Biochemist: The target is the doublecortin domain of the Caenorhabditis elegans kinase zyg-8, and the binder is a 73-residue miniprotein.

Target: KRLRFYRNGDQYFKGIQYALQSDRVKSMQPLMEDLMKTVICDSTALPHGIRHIFTIDGAQRITSVDQFEDGGGYVCSSTDAFKPVDYS

Starting design: SEEDQPEYFQPLRDYAWARVKERNGGEMDIPLFMEVIRRIHRYVRERAERGEPQPSIEEAKAEIDRIIDELLQ

In silico complex, binder last:
């Protein structure tokens, strides 16, 4: 699956593409660790790293890698407070 | 910026991640990692603001080790 990740509250970050390899990444923790090793994990935008991932509309928190949809956009957050900005 | 220099910053993130994990007994310490990243980015930025050459990857890795040692004091 090809996913795009944004960071919470940052409408100017264009997102990064992430290729979800389901045979290597089987749970949320290794996925979040992969993302924290990328430039998305800016110390200002994500001061506590990635603790939560939301759907782009903020309606759901992603808790399993099976919830990701191919081509989907998602928001990484240090807090449980989703900020509704224009991510796309 | 970091997004404009992936060949430079990605090895530094990889190194910081591995060294923080190693210093924490093989378990990741996310708050320590984030502080290390904050400080190495500041180090590189401040050198550029002084008109100094960007540190080599080896010099930046040595600074990461120094930062970790300082934070664990």
């Amino acid at each position: 699956k090809r996913l795009r990740f944004y960071r919470n509250g940052d409408q100017y970050f264009k997102g990064i593409q992430y290729a979800l390899q389901s045979d290597r990444v089987k749970s949320m923790q290794p996925l979040m660790e992969d993302l924290m090793k990328t430039v998305i994990c800016d110390s200002t935008a994500l001061p506590h790293g990635i603790r939560h991932i939301f759907t782009i509309d903020g309606a759901q928190r992603i808790t399993s890698v099976d919830q990701f949809e191919d081509g989907g956009g998602y928001v990484c957050s240090s807090t449980d407070a989703f900020k509704p900005v224009d991510y796309s | 910026s970091e997004e404009d220099q992936p060949e430079y910053f990605q090895p530094l993130r990889d190194y910081a991640w591995a060294r923080v994990k190693e210093r924490n007994g093989g378990e990741m310490d996310i708050p320590l990692f984030m502080e290390v990243i904050r400080r190495i980015h500041r180090y590189v930025r401040e050198r550029a603001e002084r008109g100094e050459p960007q540190p080599s990857i080896e010099e930046a890795k040595a600074e990461i080790d120094r930062i970790i040692d300082e934070l664990l004091q």

How does the binder sit?

Structural biologist: Two of its helices face a target helix and nearby loops. On the first, R13 hydrogen-bonds to the target backbone at M36, T38 and C41, and W17 rests against target E33, M36 and K37. On the second, I30 meets target M36, while M34 and R38 lie along the loop around target S43. All structures and outcomes here are computed predictions, with nothing measured in a lab.

Biochemist: What does P6→E do in the binder's first helix?

Structural biologist: It is predicted to be tolerated, without a gain, so the starting design remains the template, our running best. Proline has no stable contact, and glutamate only grazes target V39. Binder F33 and M34 gain packing, while binder E3 loses its salt bridge to target R7 and binder R13 its bond to target M36.

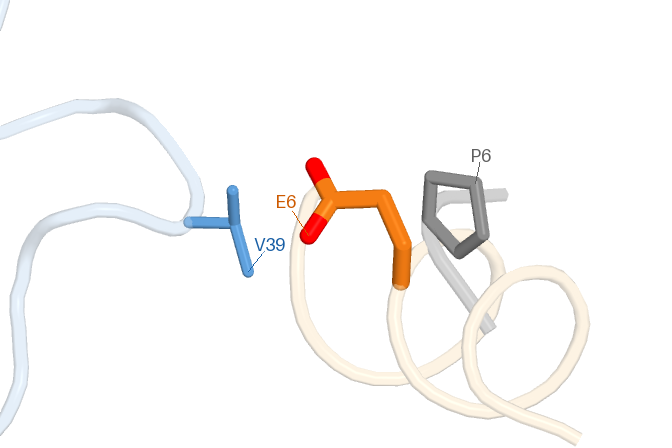
P6→E near target V39, with the old side chain gray, the new one orange and target residues blue. In every panel, a dashed line is a polar contact in that particular model; the text follows the consensus of the predictions, so the two can differ.

Biochemist: And W17→F together with F33→Y?

Structural biologist: This design outperforms the template in silico and replaces it. The smaller ring at 17 gives up target M36 but stays against E33 and K37. On the second helix, F33 hardly reaches target M36, whereas tyrosine packs against it and hydrogen-bonds to its backbone. The added hydroxyl plausibly helps, though neither mutation is tested alone.

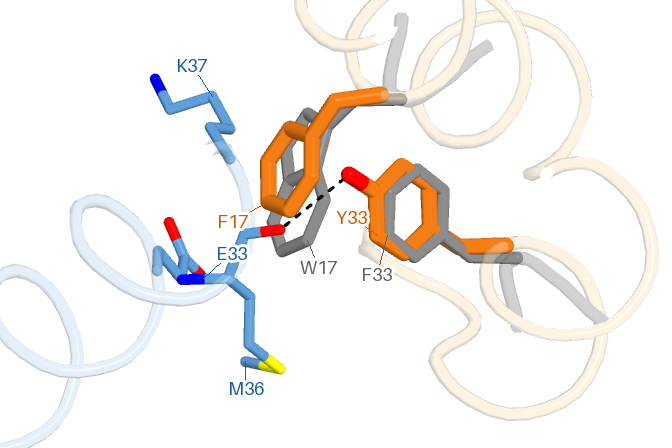
W17→F and F33→Y with target E33, M36 and K37.

Biochemist: What about I30→V in the second helix?

Structural biologist: It is predicted to be advantageous and carries forward. Both side chains lie against target M36, so valine keeps that hydrophobic contact with one carbon fewer. The contacts don't explain the gain.

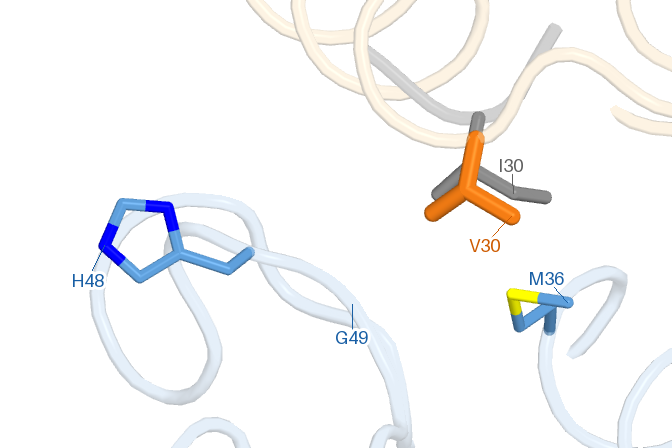
I30→V with target M36, H48 and G49.

Biochemist: How does M34→I fare, a turn further along?

Structural biologist: It underperforms in silico, so methionine stays. M34 spans target C41, S43 and G49; isoleucine loses C41, and binder R13 also slips off target K37. A long, flexible chain may follow this loop better than a short, branched one.

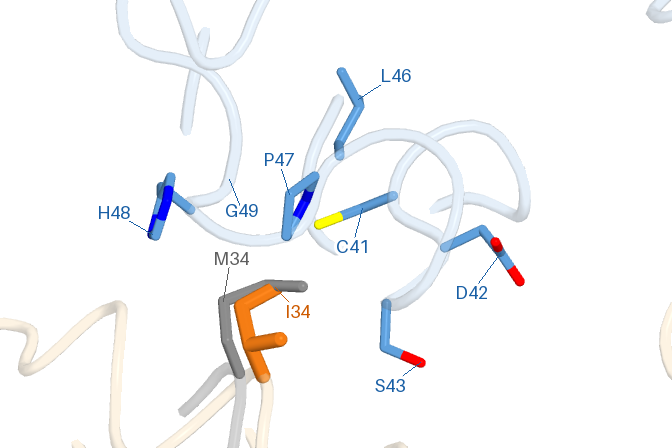
M34→I with target C41, S43, G49 and their loop neighbors.

Biochemist: Suppose R13→W, K21→I and V30→L come together.

Structural biologist: That is predicted to be severely damaging, and the template stands. The binder can no longer be placed reliably. Tryptophan cannot reproduce arginine's array of backbone hydrogen bonds, isoleucine cannot keep K21's salt bridge to target E33, and leucine reshapes the side chain that meets target M36. Any of these could contribute.

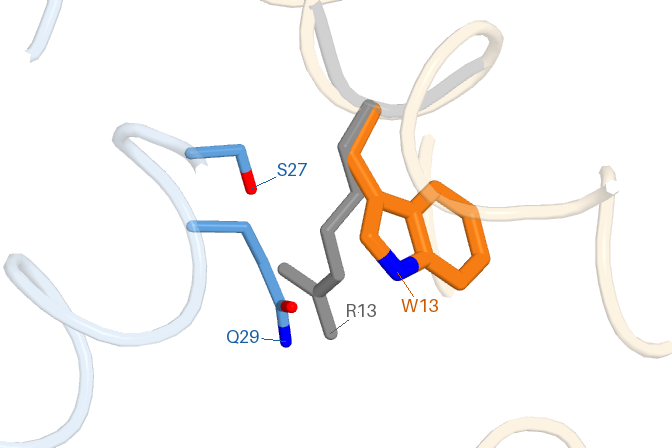
R13→W with target S27 and Q29, the template overlaid on the new pose.

Biochemist: What happens with R38→L in the second helix?

Structural biologist: The design comes out level with the template in silico and is not kept. Arginine packs against target S43 and bonds to its backbone, while leucine only brushes it. Binder M34 also trades target G49 for D42. The bond to S43 appears dispensable here.

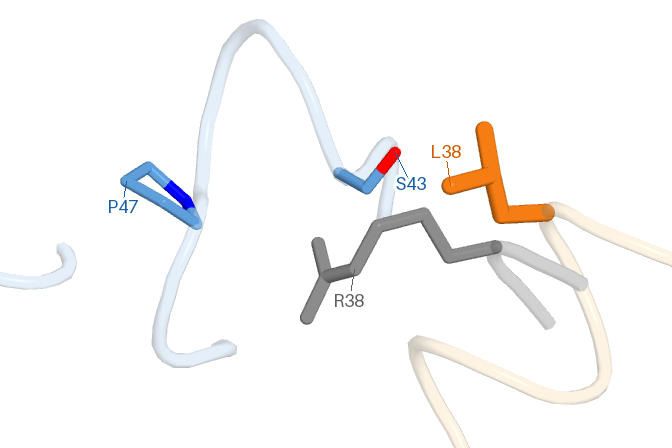
R38→L with target S43 and P47.

Biochemist: And R13→Y paired with R38→M?

Structural biologist: The pair underperforms badly in silico and is dropped. Both arginines bond to the target backbone in the template, and without them no dependable binding mode emerges. Since position 38 accepts leucine, I suspect position 13, though this design cannot separate them.

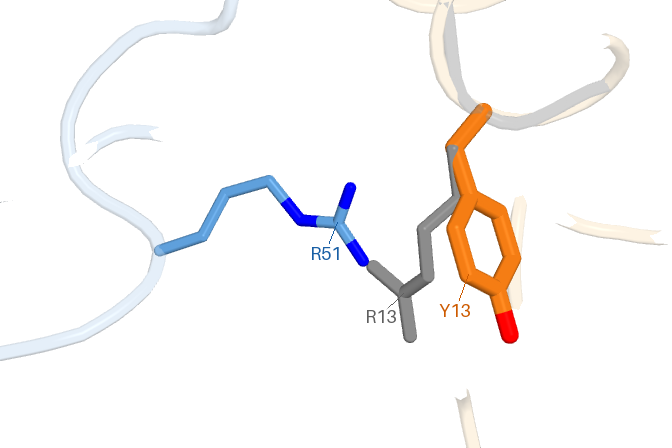
R13→Y with target R51, the template overlaid on the new pose.

Biochemist: What about R13→H with its neighbor D14→K?

Structural biologist: They are predicted to be highly damaging, so neither stays. The binder's placement becomes uncertain. In the template, D14 only skims target K37, while R13 grips the backbone. Histidine may be too short for that job, and a lysine near target K37 could add repulsion.

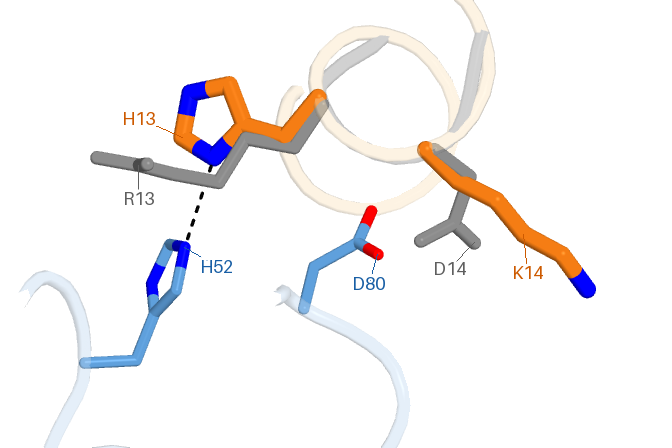
R13→H and D14→K with target H52 and D80, the template overlaid on the new pose.

Biochemist: How do P6→E, Q10→G and D14→I do together in the first helix?

Structural biologist: This design slightly outperforms in silico and becomes the template. E6 grazes target V39, glycine loses Q10's bond to the backbone of target K37, and I14 makes no lasting contact. Binder R13 gains a backbone bond to target K37 but loses those to M36 and C41. Binder R38 gains one to target P47, and binder E2 leaves target V39. With so much rearranged, no single mutation earns the credit.

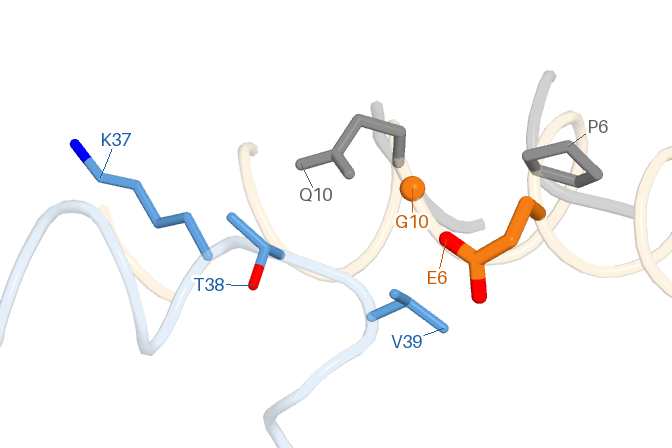
Q10→G and P6→E with target K37, T38 and V39.

Biochemist: What does M34→S do?

Structural biologist: It underperforms by a wide margin in silico, and M34 is retained. Methionine now covers target C41, S43, H48 and G49, whereas the serine design has no trustworthy placement. A small polar side chain probably cannot supply the packing this loop needs.

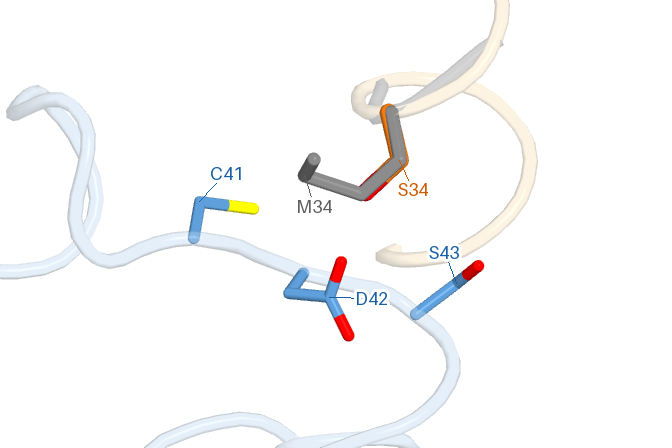
M34→S with target C41, D42 and S43, the template overlaid on the new pose.

Biochemist: And I37→L in the binder's second helix?

Structural biologist: It is predicted to be slightly advantageous and joins the template. Isoleucine has no persistent target contact, while leucine just reaches target C41. Moving the branch outward may improve the fit, but so light a contact is thin evidence.

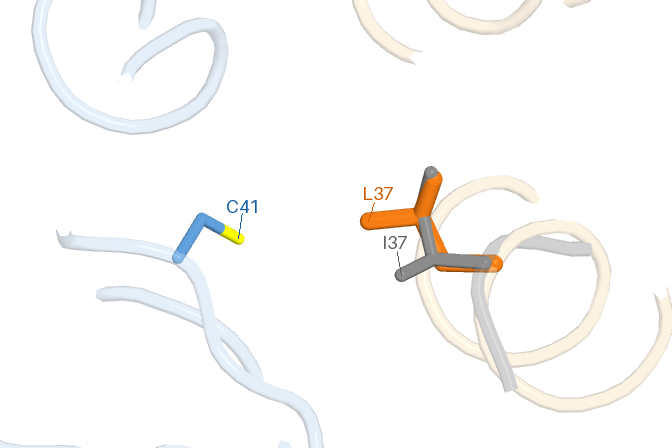
I37→L with target C41.

Biochemist: What comes of combining F17→Y, M28→L and M34→I?

Structural biologist: The combination is predicted to be neutral, leaving the template unchanged. Y17 keeps the ring's packing and adds a hydrogen bond to target E33. In the binder's loop, L28 settles against that glutamate, which M28 hardly meets, but binder E27 brings a like charge close to it. I34 gives up target C41 and H48 for P47, and binder R38 loses its bond to P47. Gains around target E33 may offset a cost from isoleucine.

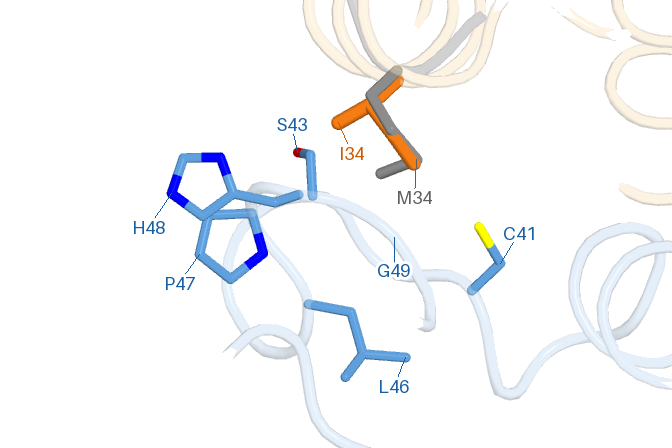
M34→I with target C41, S43 and L46 through G49.

Biochemist: How about R38→H?

Structural biologist: That mutation is predicted to be damaging, so arginine stays. R38 lies against target S43 and bonds to the backbone of P47; histidine keeps only a faint touch on S43, although binder F17 picks up target M36. Leucine is tolerated on an earlier template that lacks the P47 bond, so either that bond matters here or histidine suits the site less well.

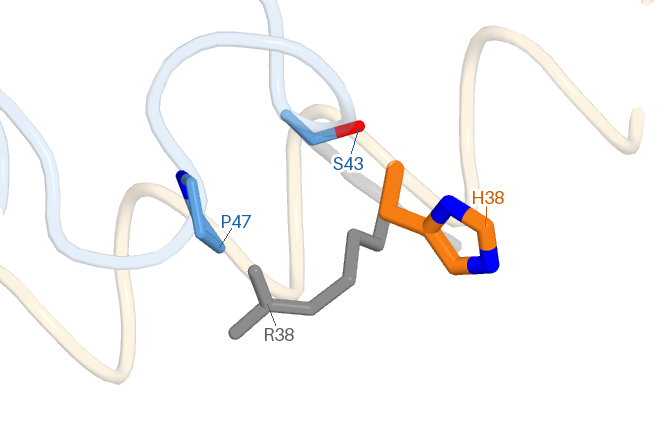
R38→H with target S43 and P47.

Biochemist: And R13→Y by itself?

Structural biologist: It underperforms drastically in silico and is discarded. R13 bonds to the backbone of target K37 and T38, and with tyrosine there is no convincing docked arrangement. This isolates position 13. Arginine's long reach and multiple hydrogen-bond donors probably suit the backbone carbonyls exposed where the target helix ends.

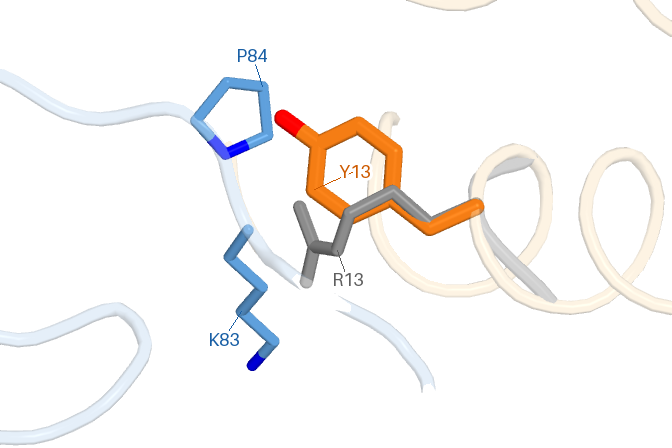
R13→Y with target K83 and P84, the template overlaid on the new pose.

Biochemist: What about E2→D, G10→Q and E27→K?

Structural biologist: They are predicted to be tolerated, with no advantage, and are not adopted. Binder positions 2 and 27 stay clear of steady target contact before and after. Glutamine restores the backbone bond to target K37, which suggests that an extra hydrogen bond need not improve a design.

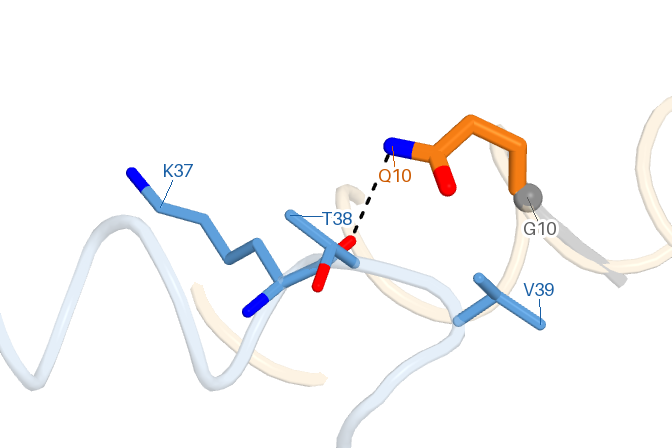
G10→Q with target K37, T38 and V39.

Biochemist: Which design ranks best overall?

Structural biologist: The one carrying P6→E, Q10→G, D14→I, W17→F, I30→V, F33→Y and I37→L. It far outperforms the starting design in silico, and its interface is predicted with confidence.

Its sequence: SEEDQEEYFGPLRIYAFARVKERNGGEMDVPLYMEVLRRIHRYVRERAERGEPQPSIEEAKAEIDRIIDELLQ

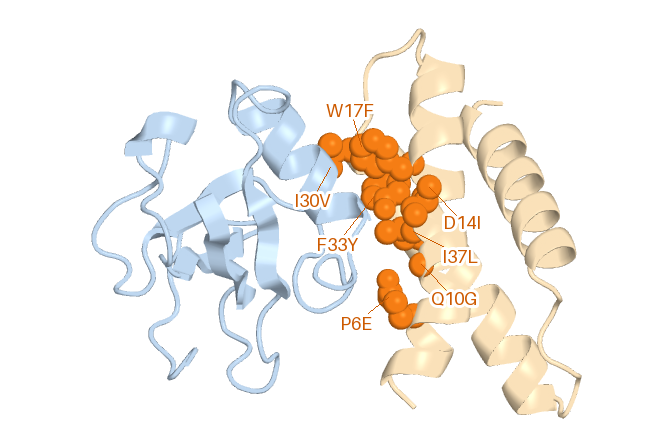
The whole complex, with the target pale blue, the binder pale orange and side chains that differ from the start as orange spheres.

Biochemist: So what does this target want from a binder?

Structural biologist: The predictions favor hydrogen bonds to its exposed backbone, surrounded by hydrophobic packing. The clearest preferences are arginine at binder position 13, bonding to target K37 and T38, and methionine at 34, lying across the target loop from C41 to G49.

Against the target helix, they favor an aromatic ring at 17 on target E33 and K37, valine at 30 on target M36, and tyrosine at 33 bonding to the M36 backbone. Lysine at 21 pairs with target E33, though its contribution is never isolated. Along the target loop, arginine at 38 reaches the P47 backbone, and leucine at 37 adds a little.

They argue against rings at 13, serine at 34 and histidine at 38, and against isoleucine at 34 as a lone change. Binder positions 2, 6, 10 and 27 appear more forgiving.